Client: What is the target, and where does the binder sit?

Consultant: It is a YgiT-type zinc finger protein from the Rhizobium/Agrobacterium group, possibly just one domain. The site spans strands, a helical stretch and residues near the N-terminus.

Client: The target sequence is: MDLTDKAESKCVVVDCGICGSPGAMESIETDNFTYGSGDDSVVLSVLVPVVSCSVCEEAYTGEAAEIIRDAAVRQHLASL

The starting nanobody, numbered sequentially rather than by an antibody scheme, is: QVQLVESGGGLVRTGGSLRLSCAASGSDSSIILVKWYRQAPGLQREWIATIIIDGYTEYASSVEGRFTGSRENEETVYLYLNNLEPEDTAVYYCEVLILGTQRQYWGQGTQVTVSS

Backbone model:
Amino acid sequence: MDLTDKAESKCVVVDCGICGSPGAMESIETDNFTYGSGDDSVVLSVLVPVVSCSVCEEAYTGEAAEIIRDAAVRQHLASL
Amino acid sequence: QVQLVESGGGLVRTGGSLRLSCAASGSDSSIILVKWYRQAPGLQREWIATIIIDGYTEYASSVEGRFTGSRENEETVYLYLNNLEPEDTAVYYCEVLILGTQRQYWGQGTQVTVSS
Repeated sequence: MDLTDKAESKCVVVDCGICGSPGAMESIETDNFTYGSGDDSVVLSVLVPVVSCSVCEEAYTGEAAEIIRDAAVRQHLASL
Repeated sequence: QVQLVESGGGLVRTGGSLRLSCAASGSDSSIILVKWYRQAPGLQREWIATIIIDGYTEYASSVEGRFTGSRENEETVYLYLNNLEPEDTAVYYCEVLILGTQRQYWGQGTQVTVSS
């Protein structure tokens, strides 16, 4: 059973941090990122808040996402 | 306007258990990340646990194995305190990040007192 297919997305209107538009949307999304470099690199997967702006067509993450990514790295390192 | 309330503290004997609650209210709040802290009289505030939206948890070494965090729903996170010791006596606080607010919220704290 894939429980991620049943997760309900919540979306909140925010000001865009790039262009200032009041109609950007923040929602929880899966983010895959590479930790490390070269042959020792790994791809880690996290759920983070992402702001998407239809005016400037940018998408970005903030401090909450950095905290979550850092925790994922610590979890990865502890599992080695 | 978001309000954050910690609850569940109390007086318990050594070896006892408590369940602390961190609850956000207002504006259809959705907790993304909770950090639990505690502060004993005369000491600096100490980080003790982090609970993240995907279920990941981390603990300070002083509480690991005894404390367990879990997310009950979008607005409520619990911290289960087991095998309590007198040294766990403190006011416990939660600091939360809520979707769309881009800021931290703190509660008023809940007192935990562990007697010998």

Consultant: All structures and binding changes here are computed, with none measured at the bench.

Client: Binder I53, in CDR2, rests on target I28. Is I53N a stronger or weaker candidate?

Consultant: Weaker, by prediction, so the starting design remains the current lead. The mutant has no reliable pose; an amide probably suits that nonpolar contact poorly.

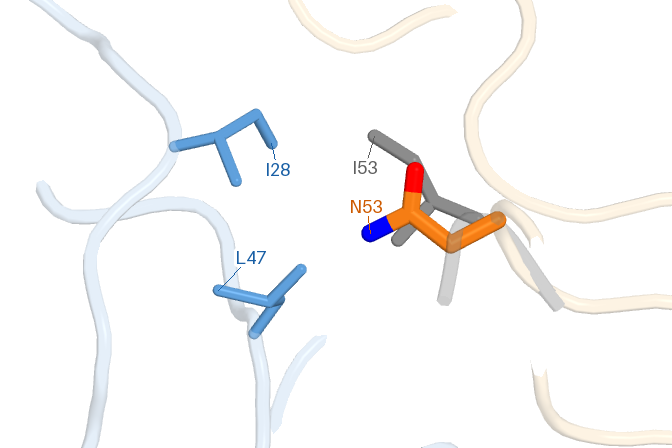
I53N overlaid on the earlier pose near target I28 and L47, with the old side chain gray, the new orange and the target blue. These views use one predicted model apiece and draw its polar contacts as dashes; the text follows the consensus of the predictions, so the two can differ.

Client: L33 in CDR1 touches target I67, and D54 in CDR2 grazes target L47. Does L33I with D54N weaken binding?

Consultant: No, predicted binding strengthens, and both carry forward. I33 meets target A64, I67 and I68, N54 makes no lasting contact, and binder L99 gains target P49. Broader helix packing may help, but neither substitution is isolated.

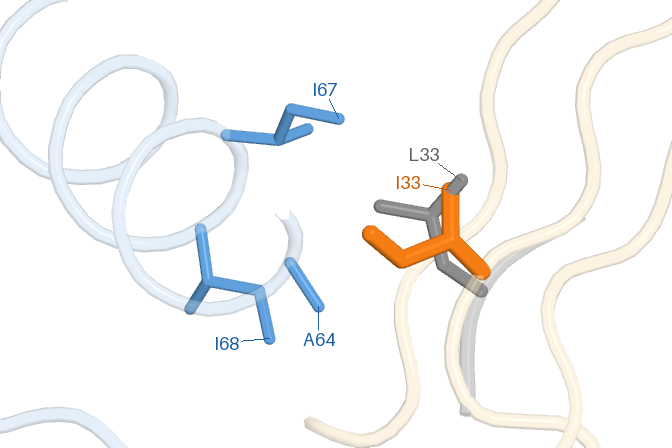
L33I beside target A64, I67 and I68.

Client: L97 in CDR3 sits against target A64. Might L97I bind more poorly?

Consultant: No, similar binding is expected, so the current lead stays. Isoleucine, equal in size, keeps the same contact.

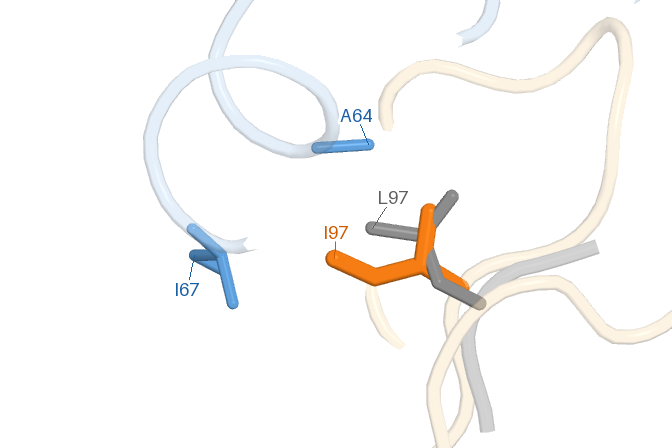
L97I with target A64 and I67.

Client: Does L97W, at that same contact, hold the target more firmly?

Consultant: Yes, far more firmly in the prediction, and it becomes the current lead. W97 covers target E63, A64 and I67, its broad ring probably burying more helix surface. Binder R71 gains target L3, while binder I32 and I53 leave target I28.

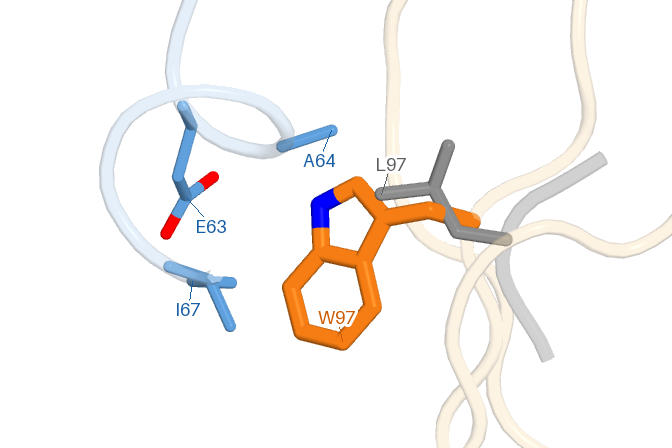
L97W with target E63, A64 and I67.

Client: I52 in CDR2 leans on target I68. Is I52D stronger or weaker?

Consultant: Stronger, it is predicted, and it carries forward. D52 still touches target I68, which hardly explains the gain. Shifts nearby might: binder I32 and I53 regain target I28 and N54 reaches target V46, though binder E58 loses its packing on target R74, and binder R71 leaves target L3.

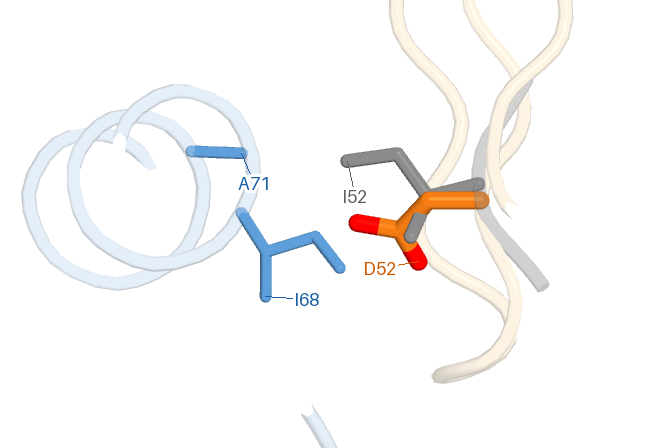
I52D near target I68 and A71.

Client: I32 in CDR1 contacts target I28 and P49. Does I32R weaken binding?

Consultant: Yes, greatly, by prediction, and no dependable pose emerges. A long, charged side chain probably fits this nonpolar patch badly.

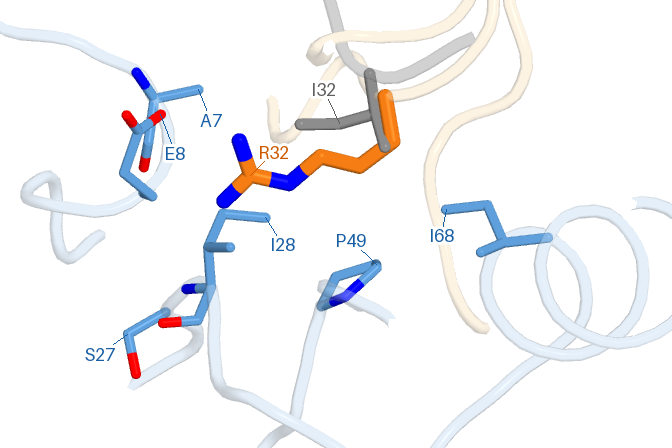
I32R overlaid on the earlier pose among target A7, E8, S27, I28, P49 and I68.

Client: In CDR3, L99 touches target K10, V12, E26, S27 and I28, and G100's backbone hydrogen-bonds to target E26. Might L99E with G100A bind more poorly?

Consultant: Yes, far poorer binding is expected, and the placement becomes uncertain. Glutamate beside target E26 could be repelled, and alanine could strain the loop; their shares are unknown.

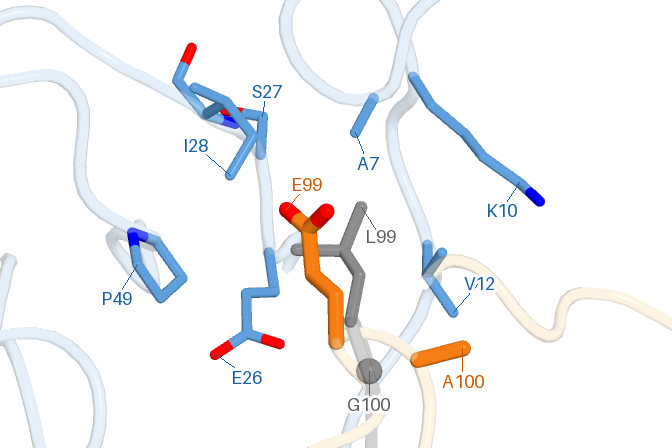
L99E and G100A overlaid on the earlier pose near target K10, V12, E26 and I28.

Client: With W97 on the target helix and G100 bonded to target E26, does W97T with G100S grip more firmly?

Consultant: No, far less firmly, as modelled. T97 has no stable contact, and S100 touches target V12 instead of E26. Losing the ring plausibly hurts, but serine may contribute.

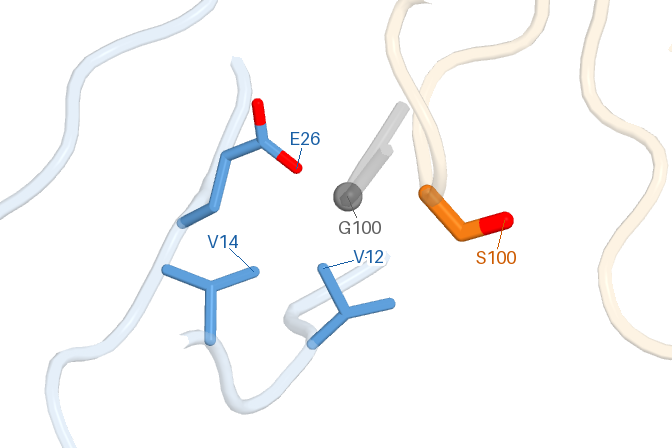
G100S with target V12, V14 and E26.

Client: D28's backbone, in CDR1, bonds to target K10. N54 now touches target V46 and L47, hydrogen-bonding to the latter's backbone. Is D28L with N54L stronger or weaker?

Consultant: Much weaker, the prediction says. L28 keeps its backbone bond, while L54 retains only packing on target L47, and binder D52 leaves target I68. The lost amide bond may matter, as may the charge removed near target K10.

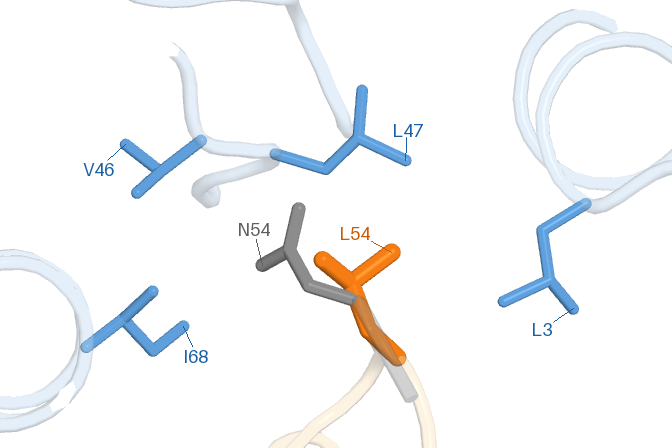
N54L near target L3, V46, L47 and I68.

Client: Q102 in CDR3 hydrogen-bonds to target E26. Does Q102N weaken binding?

Consultant: No, predicted binding looks unaffected, and the current lead stays. The shorter amide loses the bond, which therefore seems dispensable.

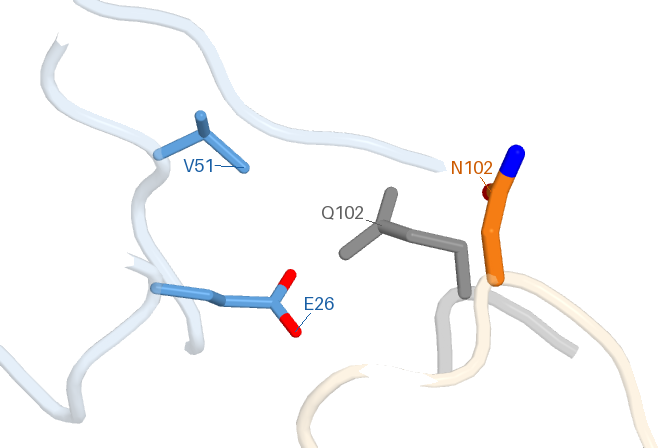
Q102N with target E26 and V51.

Client: S30 in CDR1 lies against target K10. Might S30N bind more poorly?

Consultant: No, it is expected to bind similarly and is not kept. N30 makes no consistent contact, suggesting that serine adds little.

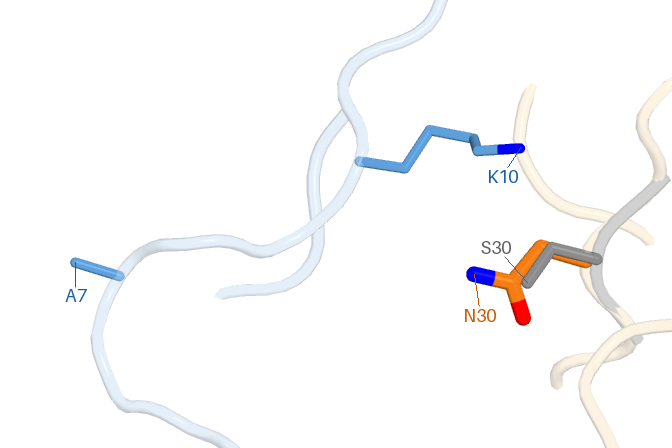
S30N near target A7 and K10.

Client: Its neighbour S29 only brushes target K10. Does S29G hold on more firmly?

Consultant: No, about as firmly in the prediction, so the current lead stands. G29 skims target V12, and binder Y56 gains a hydrogen bond to target R74. Binder D28 loses target K10 and binder I32 loses target I28, so neither contact looks essential.

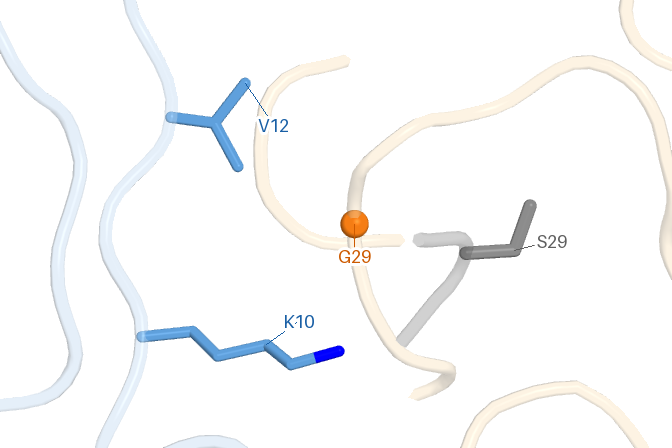
S29G with target K10 and V12.

Client: Back to L99, spanning target K10, V12 and E26 through I28: is L99N stronger or weaker?

Consultant: Weaker, as computed. N99 retains only target E26. As with the glutamate mutant, a polar group probably cannot replace leucine's packing across the strands.

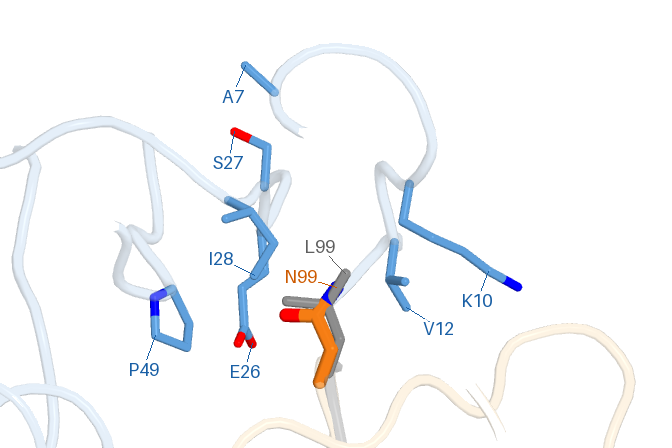
L99N among target K10, V12, E26, S27 and I28.

Client: E58 in CDR2 forms a salt bridge with target R74. Does E58W weaken binding?

Consultant: Yes, the predicted loss is large. W58 lies against target A71 and R74, and binder Y56 gains target A72, but extra packing apparently cannot replace the charge pair.

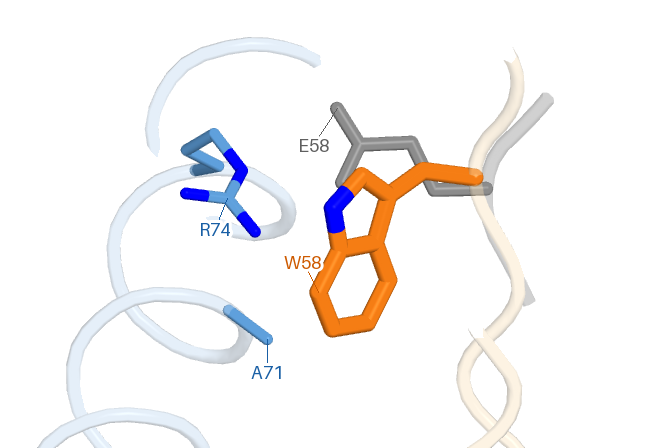
E58W beside target A71 and R74.

Client: Y56 in CDR2 rests on target A71 and Q75, and G100 bonds to target E26. Might Y56R with G100K bind more poorly?

Consultant: Yes, poorer binding is expected. R56 keeps both contacts, adds target A72 and hydrogen-bonds to Q75, while K100 trades the backbone bond for contact with target V12. That trade could be costly, as could positive charge near target R74.

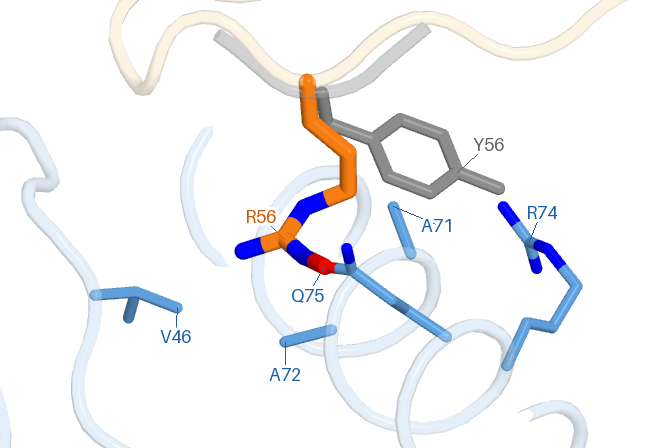
Y56R near target V46, A71, A72, R74 and Q75.

Client: Does S30Y, replacing the serine against target K10, bind more firmly?

Consultant: No, about equally by prediction, so it is not adopted. Y30 touches target A7 and hydrogen-bonds to its backbone, while binder L99 loses target I28. This position seems tolerant of size.

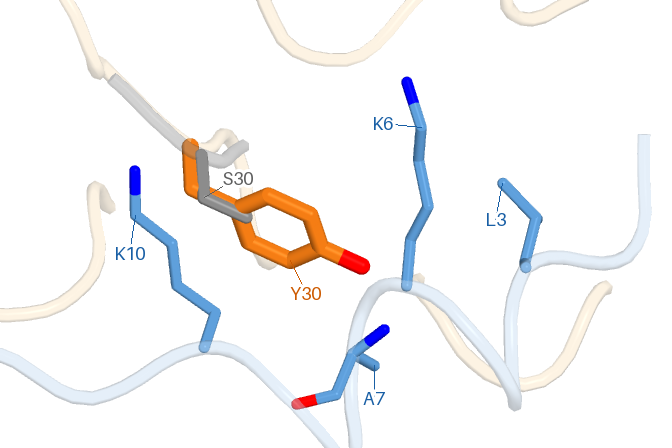
S30Y near target L3, K6, A7 and K10.

Client: E58 pairs with target R74, and G100 with target E26. Is E58Q with G100F stronger or weaker?

Consultant: Far weaker, it is predicted. Q58 still hydrogen-bonds to target R74 but has no charge, and F100 touches target V12 without the bond to E26. Either loss could be responsible.

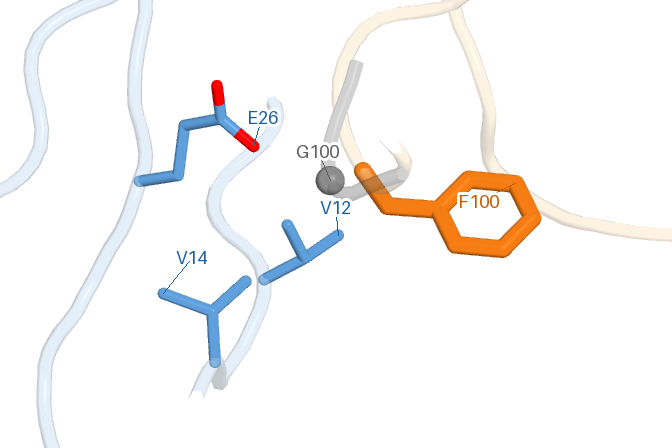
G100F with target V12, V14 and E26.

Client: I33 packs against target A64, I67 and I68. Does I33T weaken binding?

Consultant: Yes, sharply, in the prediction. T33 only grazes target I68, the binder shifts, and binder D28 and L99 both lose target K10. Threonine is branched like isoleucine but probably too small and polar for this patch.

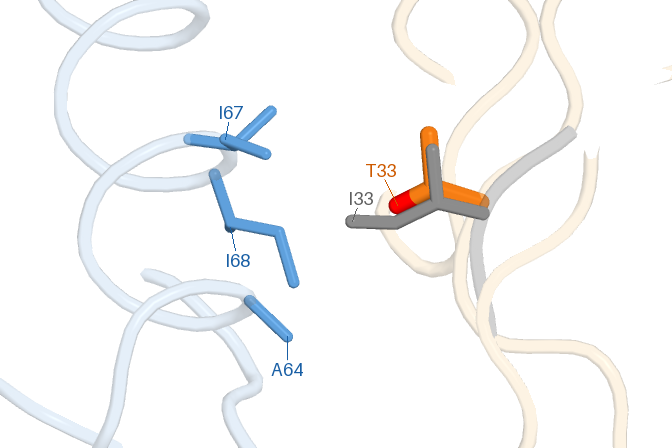
I33T beside target A64, I67 and I68.

Client: Which design is best overall?

Consultant: The one carrying L33I, I52D, D54N and L97W, predicted to bind far better than the start, with a confidently modelled interface.

Its sequence is: QVQLVESGGGLVRTGGSLRLSCAASGSDSSIIIVKWYRQAPGLQREWIATIDINGYTEYASSVEGRFTGSRENEETVYLYLNNLEPEDTAVYYCEVWILGTQRQYWGQGTQVTVSS

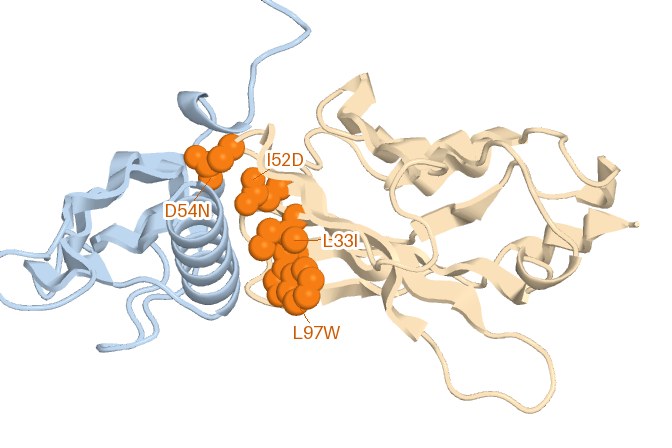
The final complex, with the target pale blue, the binder pale orange and side chains differing from the start as orange spheres.

Client: What does this target want from a binder?

Consultant: The predictions favor nonpolar packing on two patches. Binder W97 and I33 cover the target helix around A64 and I67, while binder I32, I53 and L99 gather around target I28. They also favor glutamate at binder 58, facing target R74, and aspartate over isoleucine at binder 52, for unclear reasons.

Binder N54 and G100 make hydrogen bonds that look worth keeping, although neither position is changed alone; every mutant replacing G100 is predicted to bind worse. Binder 29, 30 and 102 tolerate the substitutions tried. The predictions argue against polar or charged side chains at binder 32, 33, 53 and 99, a small one at 97, and losing the charge at 58.